# Nanobody substitutions against a Deinococcus PqqD family protein

Target, a PqqD family protein from Deinococcus: MNQKYEVNPDVLVTDLDDELALLDPHTSRMYTLNAVGRAIWQALRVGGKREDQLVQVVTQEFDVAASQAQADIRTLLGDLDREGLVRRV

Starting nanobody, numbered sequentially along the chain: EVQLVESGGGLVQPGGSLRLSCAASGRIFSTHYMGWFRQAPGKGRELVASIRSSDGRTYYPDSVEGRFTISRDNAKRMVYLQMNSLRAEDTAVYYCAAIRPITDPDGDDYWGQGTQVTVSS

Computed backbone of the complex, before any changes:
């Protein structure tokens, strides 16, 4: 897919050691991301990314097959987009 | 039904101590992280302590590290925030919260009502 995603810049971010806490200040909703989700979020903070670019980030950092990484990234981006934490660009 | 109930706020002098308590229902108490947030007037909410339910690992931002301690009592389903060496800039409403993983898309936010902490001479 050619769709890019970037983080919503209003989201407040706190490290929880190897995980990440996100706070949407407009809704007061909070979420955690695990270590893989944290890596994806940090890559998106640098600039908008496609799914295939994020698969490369995940497979370089974690011992996971590309097909599994792609499925997990698609699910996470869907969750983040639904919650307004990322936006399509 | 009761979800999160904070207590223990009040007025304290600089350098003093307070202990905040949070009573949580069983499902909320087992949430991935429990945490304390604070909000000063005109400021956003910020995390000041968290504790991971699975292993009790804690986290503090630099602004409170060494002064604040989060703990949990599993038998009583309580979360505590011990605040020592309090400063005027710690004045805020303090909230107990349960922090859910992003993978729970239908989960509700769980915040207490907040308890006021005022540090003033």
């Amino acid at each position: 897919m050619n769709q890019k995603y970037e983080v919503n810049p209003d989201v407040l971010v706190t490290d929880l050691d190897d995980e990440l806490a996100l706070l949407d200040p407009h809704t007061s909703r909070m979420y955690t991301l695990n270590a893989v989700g944290r890596a994806i979020w940090q890559a998106l903070r640098v600039g908008g990314k496609r799914e295939d670019q994020l698969v490369q980030v995940v497979t370089q950092e974690f011992d996971v097959a590309a097909s599994q990484a792609q499925a997990d990234i698609r699910t996470l981006l869907g969750d983040l987009d639904r919650e307004g934490l990322v936006r399509r660009v | 039904e009761v979800q999160l109930v904070e207590s223990g706020g009040g007025l304290v002098q600089p350098g003093g101590s307070l202990r905040l308590s949070c009573a949580a229902s069983g499902r909320i108490f087992s949430t991935h992280y429990m945490g304390w947030f604070r909000q000063a007037p005109g400021k956003g909410r910020e995390l000041v302590a968290s504790i991971r339910s699975s292993d009790g690992r804690t986290y503090y931002p630099d602004s409170v590290e060494g002064r604040f301690t989060i703990s949990r009592d599993n038998a009583k389903r309580m979360v505590y925030l011990q605040m020592n060496s309090l400063r005027a800039e710690d004045t805020a409403v303090y909230y107990c919260a349960a922090i859910r993983p992003i993978t729970d898309p239908d989960g509700d936010d769980y915040w207490g009502q907040g308890t006021q902490v005022t540090v003033s001479s």

Every structure and outcome here reflects a computed view of the interface, not a laboratory measurement.

## R57G and I102R

The binder's R57, in CDR2, forms a salt bridge with target D17, while I102, in CDR3, packs against target Y31, L33, L76, D79 and L80. Versus the starting sequence, which is the working design, R57G with I102R is predicted to bind worse. No reliable pose emerges. Losing the bridge or pushing a charge into a largely hydrophobic pocket could each be responsible.

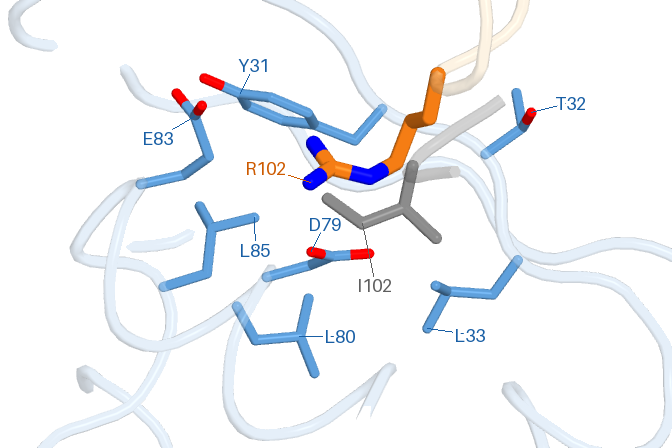
I102R near target Y31, L33 and L80, with the old side chain gray, the new one orange and the target's residues blue. Throughout, dashed lines are the polar contacts of just the one model drawn; the discussion ignores those that don't recur across predictions.

## R100K

CDR3's R100 lies against target Y31, hydrogen-bonds backbone to backbone with T32 and sits near the like-charged R29. In simulations of the complex, R100K is predicted to bind far less favorably than the working design. Its placement is uncertain, and the contacts do not explain so large a loss from a substitution that keeps the charge.

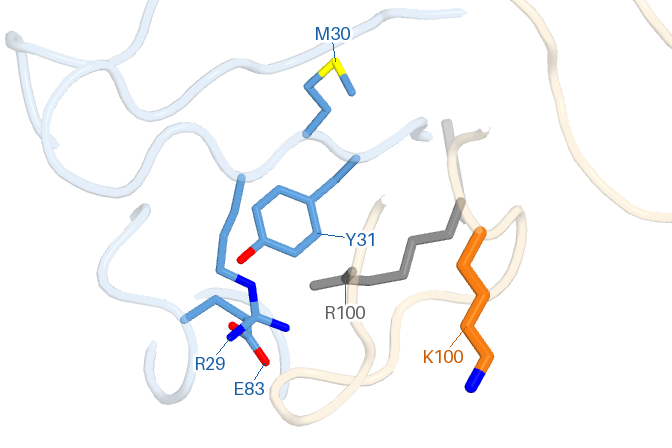
R100K, overlaid on the earlier pose, near target R29 and Y31.

## Y33W and R100K

CDR1's Y33 touches target L16 and T32 and hydrogen-bonds to E19, while R100 rests on target Y31. With Y33W and R100K, the binder is predicted to hold the target less firmly. The model settles on no clear arrangement. Tryptophan lacks tyrosine's hydroxyl, but R100K already does poorly alone here, so the loss cannot be pinned on Y33W.

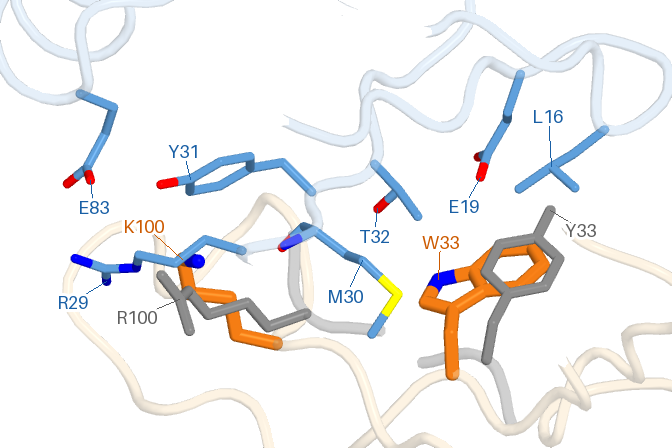
Y33W and R100K, overlaid on the earlier pose, near target L16, E19 and Y31.

## S50N

S50, in CDR2, only grazes target L16. In predicted binding, the working design has the advantage over S50N. The variant has no dependable pose; a larger polar group may fit poorly beside the leucine.

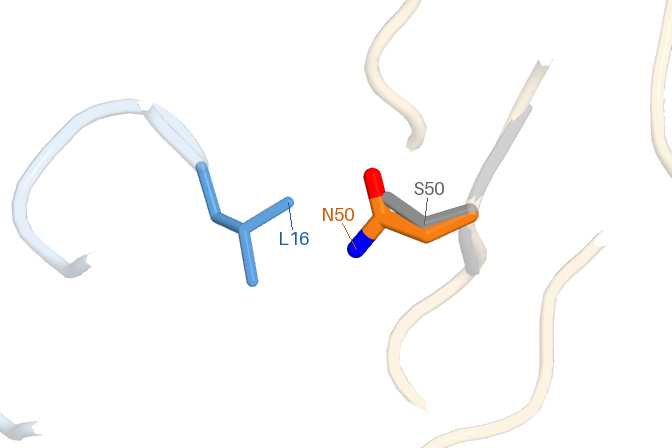
S50N, overlaid on the earlier pose, beside target L16.

## P101N

CDR3's P101 makes marginal contact with target T32. Versus the working design, P101N is expected to bind worse, and its contacts cannot be assigned. Asparagine may offer too little nonpolar surface to make up for losing proline's restraint on the loop.

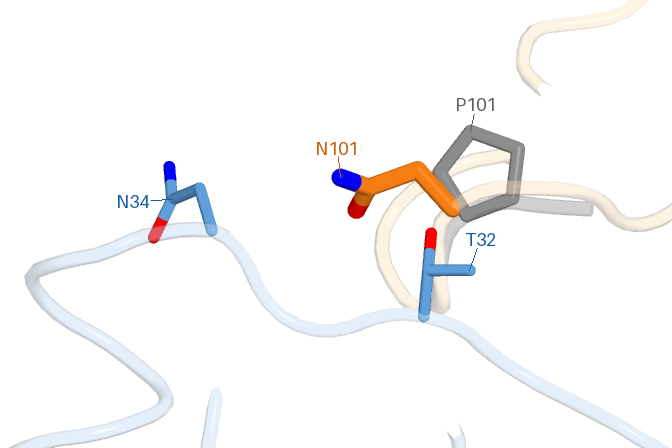
P101N near target T32 and N34.

## R57M and I99V

The binder's R57 pairs with target D17, and I99, in CDR3, covers the target strand at M30, Y31 and T32. In simulations, R57M with I99V is predicted to bind far less favorably than the working design. No trustworthy pose results. One substitution removes a charge and the other trims a packing side chain, and their effects cannot be separated.

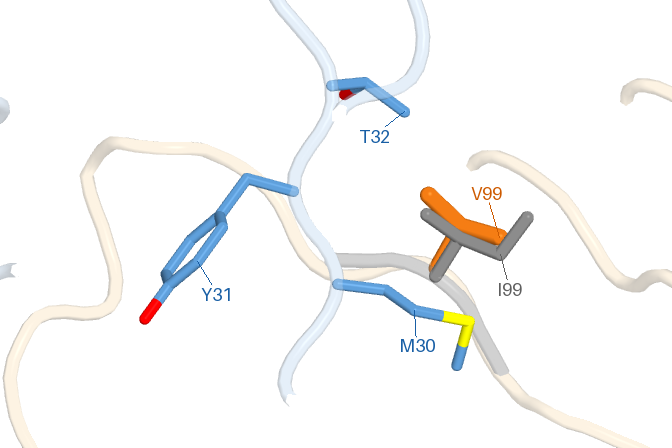
I99V, overlaid on the earlier pose, near target M30, Y31 and T32.

## H32N

CDR1's H32 hydrogen-bonds to target E19 and leans on T32. With H32N, the modelled binder holds the target about as firmly. Asparagine hydrogen-bonds to target T32 instead, and binder R100 loses its packing on target Y31. One polar contact seems able to replace another, but the working design is unchanged.

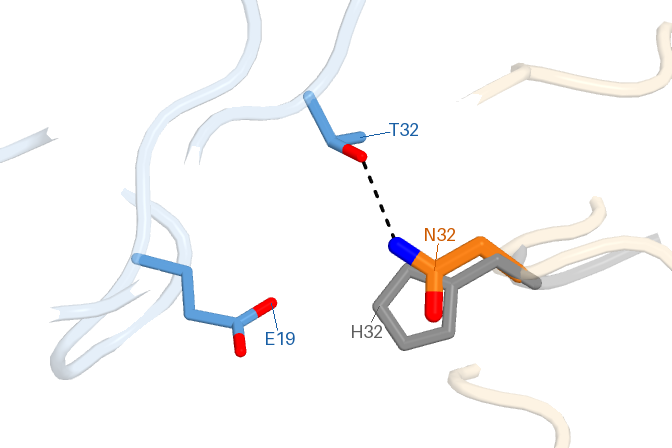
H32N beside target E19 and T32.

## R57K

The binder's R57 offers a positive charge to target D17. In computed binding, R57K and the working design roughly tie. Lysine keeps the salt bridge, suggesting that either basic side chain serves. R57 stays.

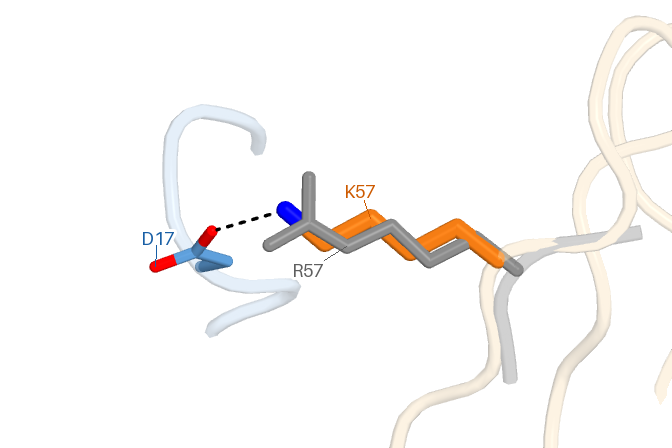
R57K beside target D17.

## Y33H

The binder's Y33 combines packing on target L16 and T32 with a hydrogen bond to E19. Versus the working design, Y33H is predicted to bind worse. Its pose is unresolved. Histidine is shorter and mostly uncharged, so it may struggle to engage the glutamate while covering the leucine.

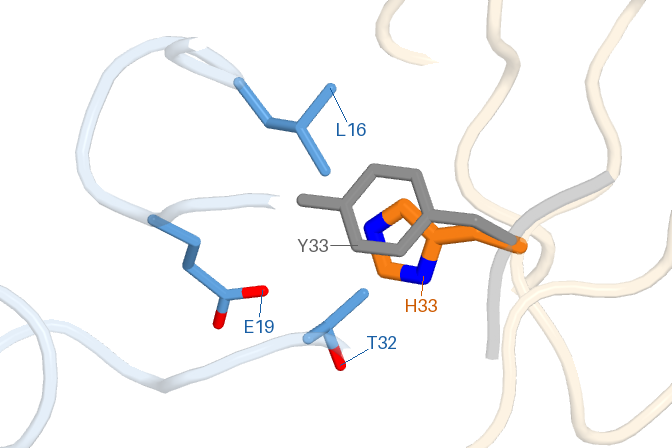
Y33H, overlaid on the earlier pose, near target L16, E19 and T32.

## Y33N and I102V

The binder's Y33 contacts target L16, E19 and T32, and I102 sits between the target's Y31–L33 strand and the helix bearing L80. In simulations, Y33N with I102V is expected to bind far less favorably than the working design. The complex is poorly defined. Both side chains shrink and may leave gaps, though neither substitution is tested alone.

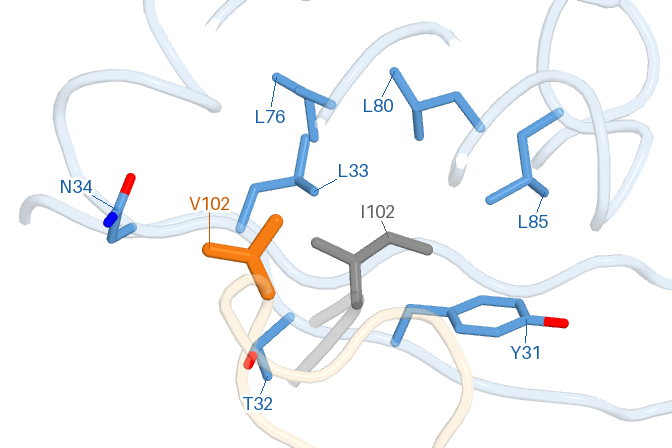
I102V, overlaid on the earlier pose, near target Y31, L33, L76 and L80.

## Y33R

The binder's Y33 meets target E19 with a neutral hydrogen bond and packs against L16 and T32. With Y33R, the binder is predicted to hold the target more firmly. Arginine still packs on L16 and forms a salt bridge with E19. Binder R52 also bridges to that glutamate, and binder H32 now packs against it. A long chain with a positive tip appears to suit both the leucine and the acidic loop. Y33R enters the working design.

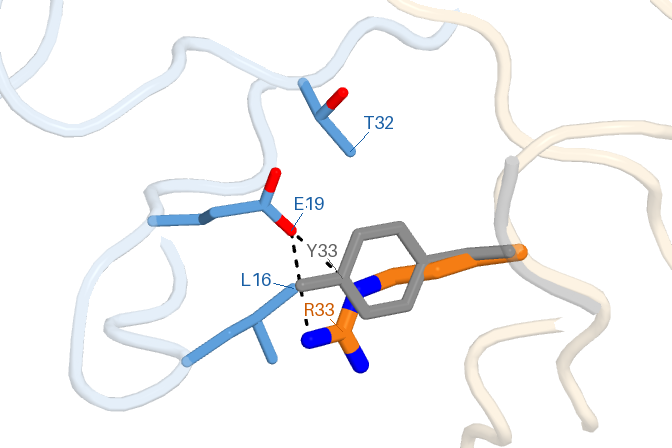
Y33R near target L16, E19 and T32.

## I99F

The binder's I99 lies across target M30, Y31 and T32. In predicted binding, the working design has the advantage over I99F. Phenylalanine reaches target A21 but leaves Y31. Binder I102 gains target L76, while binder H32 loses touch with target E19 and T32. The ring may be too bulky to sit here without shifting its neighbors.

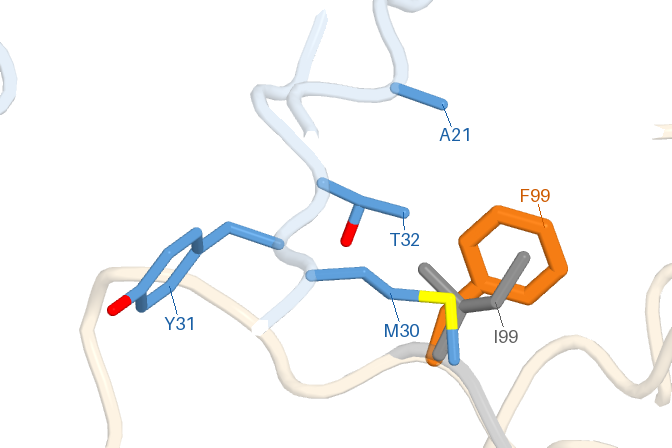
I99F near target A21, M30, Y31 and T32.

## R33F and I102L

The binder's R33 bridges to target E19 and touches L16, while I102 packs against target Y31, L33, L80 and E83. Versus the working design, R33F with I102L is expected to bind far worse, with no credible pose. Phenylalanine cannot keep the salt bridge, a plausible cost, but leucine's different branching could also contribute.

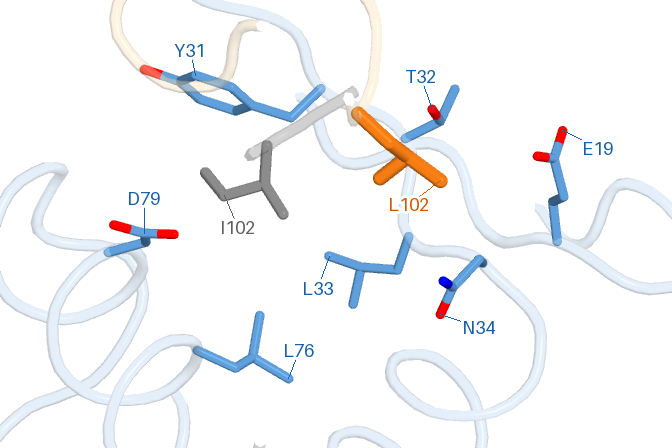
I102L, overlaid on the earlier pose, near target Y31, L33 and L76.

## R100K and D109S

The binder's R100 contacts target Y31 and the T32 backbone. D109, also in CDR3, forms a salt bridge with target R29 and a hydrogen bond to the M30 backbone. In simulations, R100K with D109S is predicted to bind more favorably than the working design.

Lysine retains arginine's contacts. Serine gives up R29 but keeps the hydrogen bond and packs on M30. Binder R33 gains target T32, while binder H32 loses its contacts. Serine may fit the strand more closely, though neither substitution is isolated here. Both are carried forward, and the earlier cost of R100K evidently depends on the surrounding sequence.

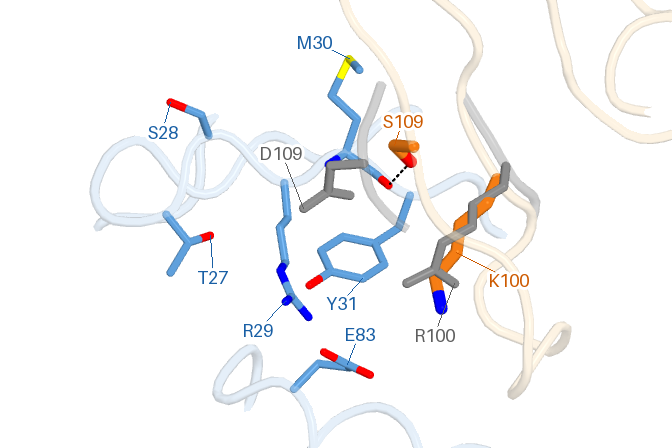
R100K and D109S near target R29, M30 and Y31.

## A97V

A97, at the base of CDR3, touches target M30. With A97V, the modelled binder holds the target more firmly. Valine keeps that contact, binder framework residues F37 and R45 now pack on target L23, and R45 hydrogen-bonds to target S28. The added bulk may help seat the framework against the target's sheet. A97V joins the working design.

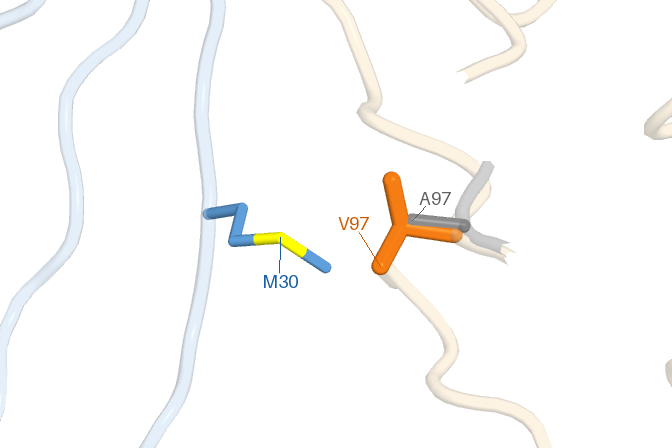
A97V beside target M30.

## Y59M

CDR2's Y59 rests on target T14 and L16. In computed binding, the working design has the advantage over Y59M. Methionine keeps L16 but trades T14 for D17. A flat ring probably covers this surface better than a flexible chain does.

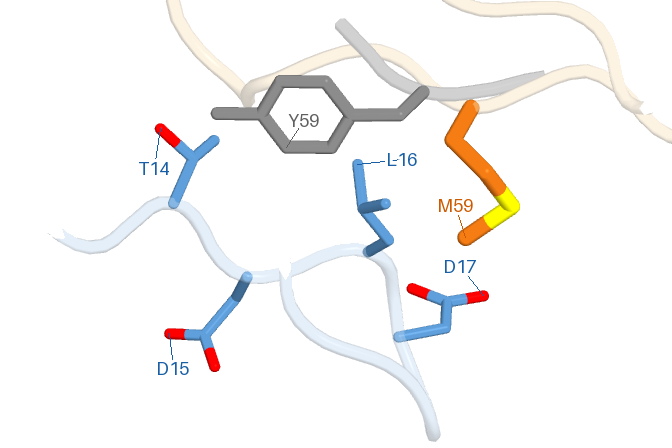
Y59M near target T14, L16 and D17.

## G56D

G56, in CDR2, has no consistent contact with the target. Versus the working design, G56D is predicted to bind about equally well. Aspartate finds no lasting partner either, which likely explains the tie, and G56 stays.

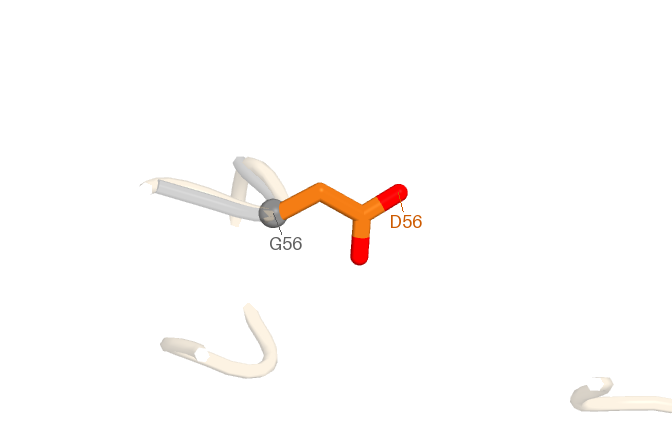
G56D, with no target residue close enough to be drawn.

## P101L

The binder's P101 just brushes target T32. In simulations, P101L is predicted to bind more favorably than the working design. Leucine packs against target T32, L33 and N34, and binder H32 recovers its contacts with target E19 and T32. Meanwhile, binder R33 and I99 lose target T32, and binder F37 loses target M30. Added nonpolar contact probably outweighs these losses. That would fit asparagine's poorer showing here, although it was tested in a different background. P101L is kept.

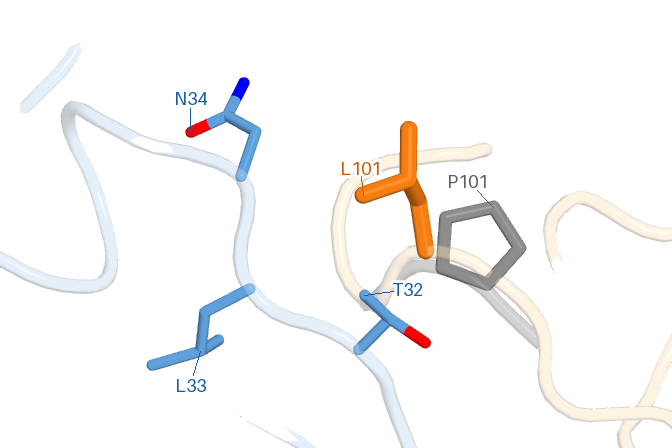
P101L near target T32, L33 and N34.

## The final design

The best design overall carries Y33R, A97V, R100K, P101L and D109S. It is predicted to bind far better than the starting nanobody, with a confidently modelled interface.

Final sequence: EVQLVESGGGLVQPGGSLRLSCAASGRIFSTHRMGWFRQAPGKGRELVASIRSSDGRTYYPDSVEGRFTISRDNAKRMVYLQMNSLRAEDTAVYYCVAIKLITDPDGDSYWGQGTQVTVSS

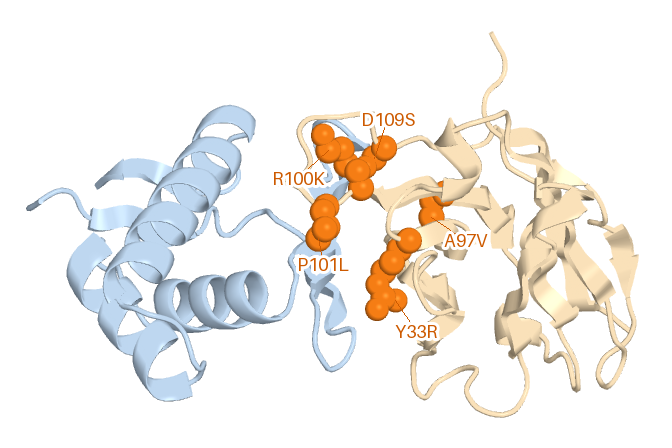
The whole final complex, with the target pale blue, the binder pale orange and the side chains that differ from the start as orange spheres.

## What the target wants from a binder

The predictions favor a CDR3 that follows the target strand from M30 to L33. Binder positions 100 and 102 hydrogen-bond through their backbones to target T32, and position 109 bonds to the M30 backbone, for which serine suffices. Medium aliphatic side chains supply the packing: V97 and I99 on target M30, L101 on target T32 through N34, and I102 between the strand and the L80 helix. Framework residues F37, R45 and W111 extend the interface over target L23.

At the target's acidic loop, the predictions favor positive charge, with binder R33 reaching E19 and R52 reaching both D18 and E19. Beside it, binder Y59 provides an aromatic cover for target T14 and L16. Asparagine at binder position 32, lysine at 57 and aspartate at 56 each appear tolerated.

The predictions disfavor histidine at binder position 33, asparagine at 50 or 101, phenylalanine at 99 and methionine at 59. Every design that replaces I102 fares worse, though always with a second substitution, so keeping isoleucine is a precaution. Lysine at 100 is supported only in the company of R33 and S109.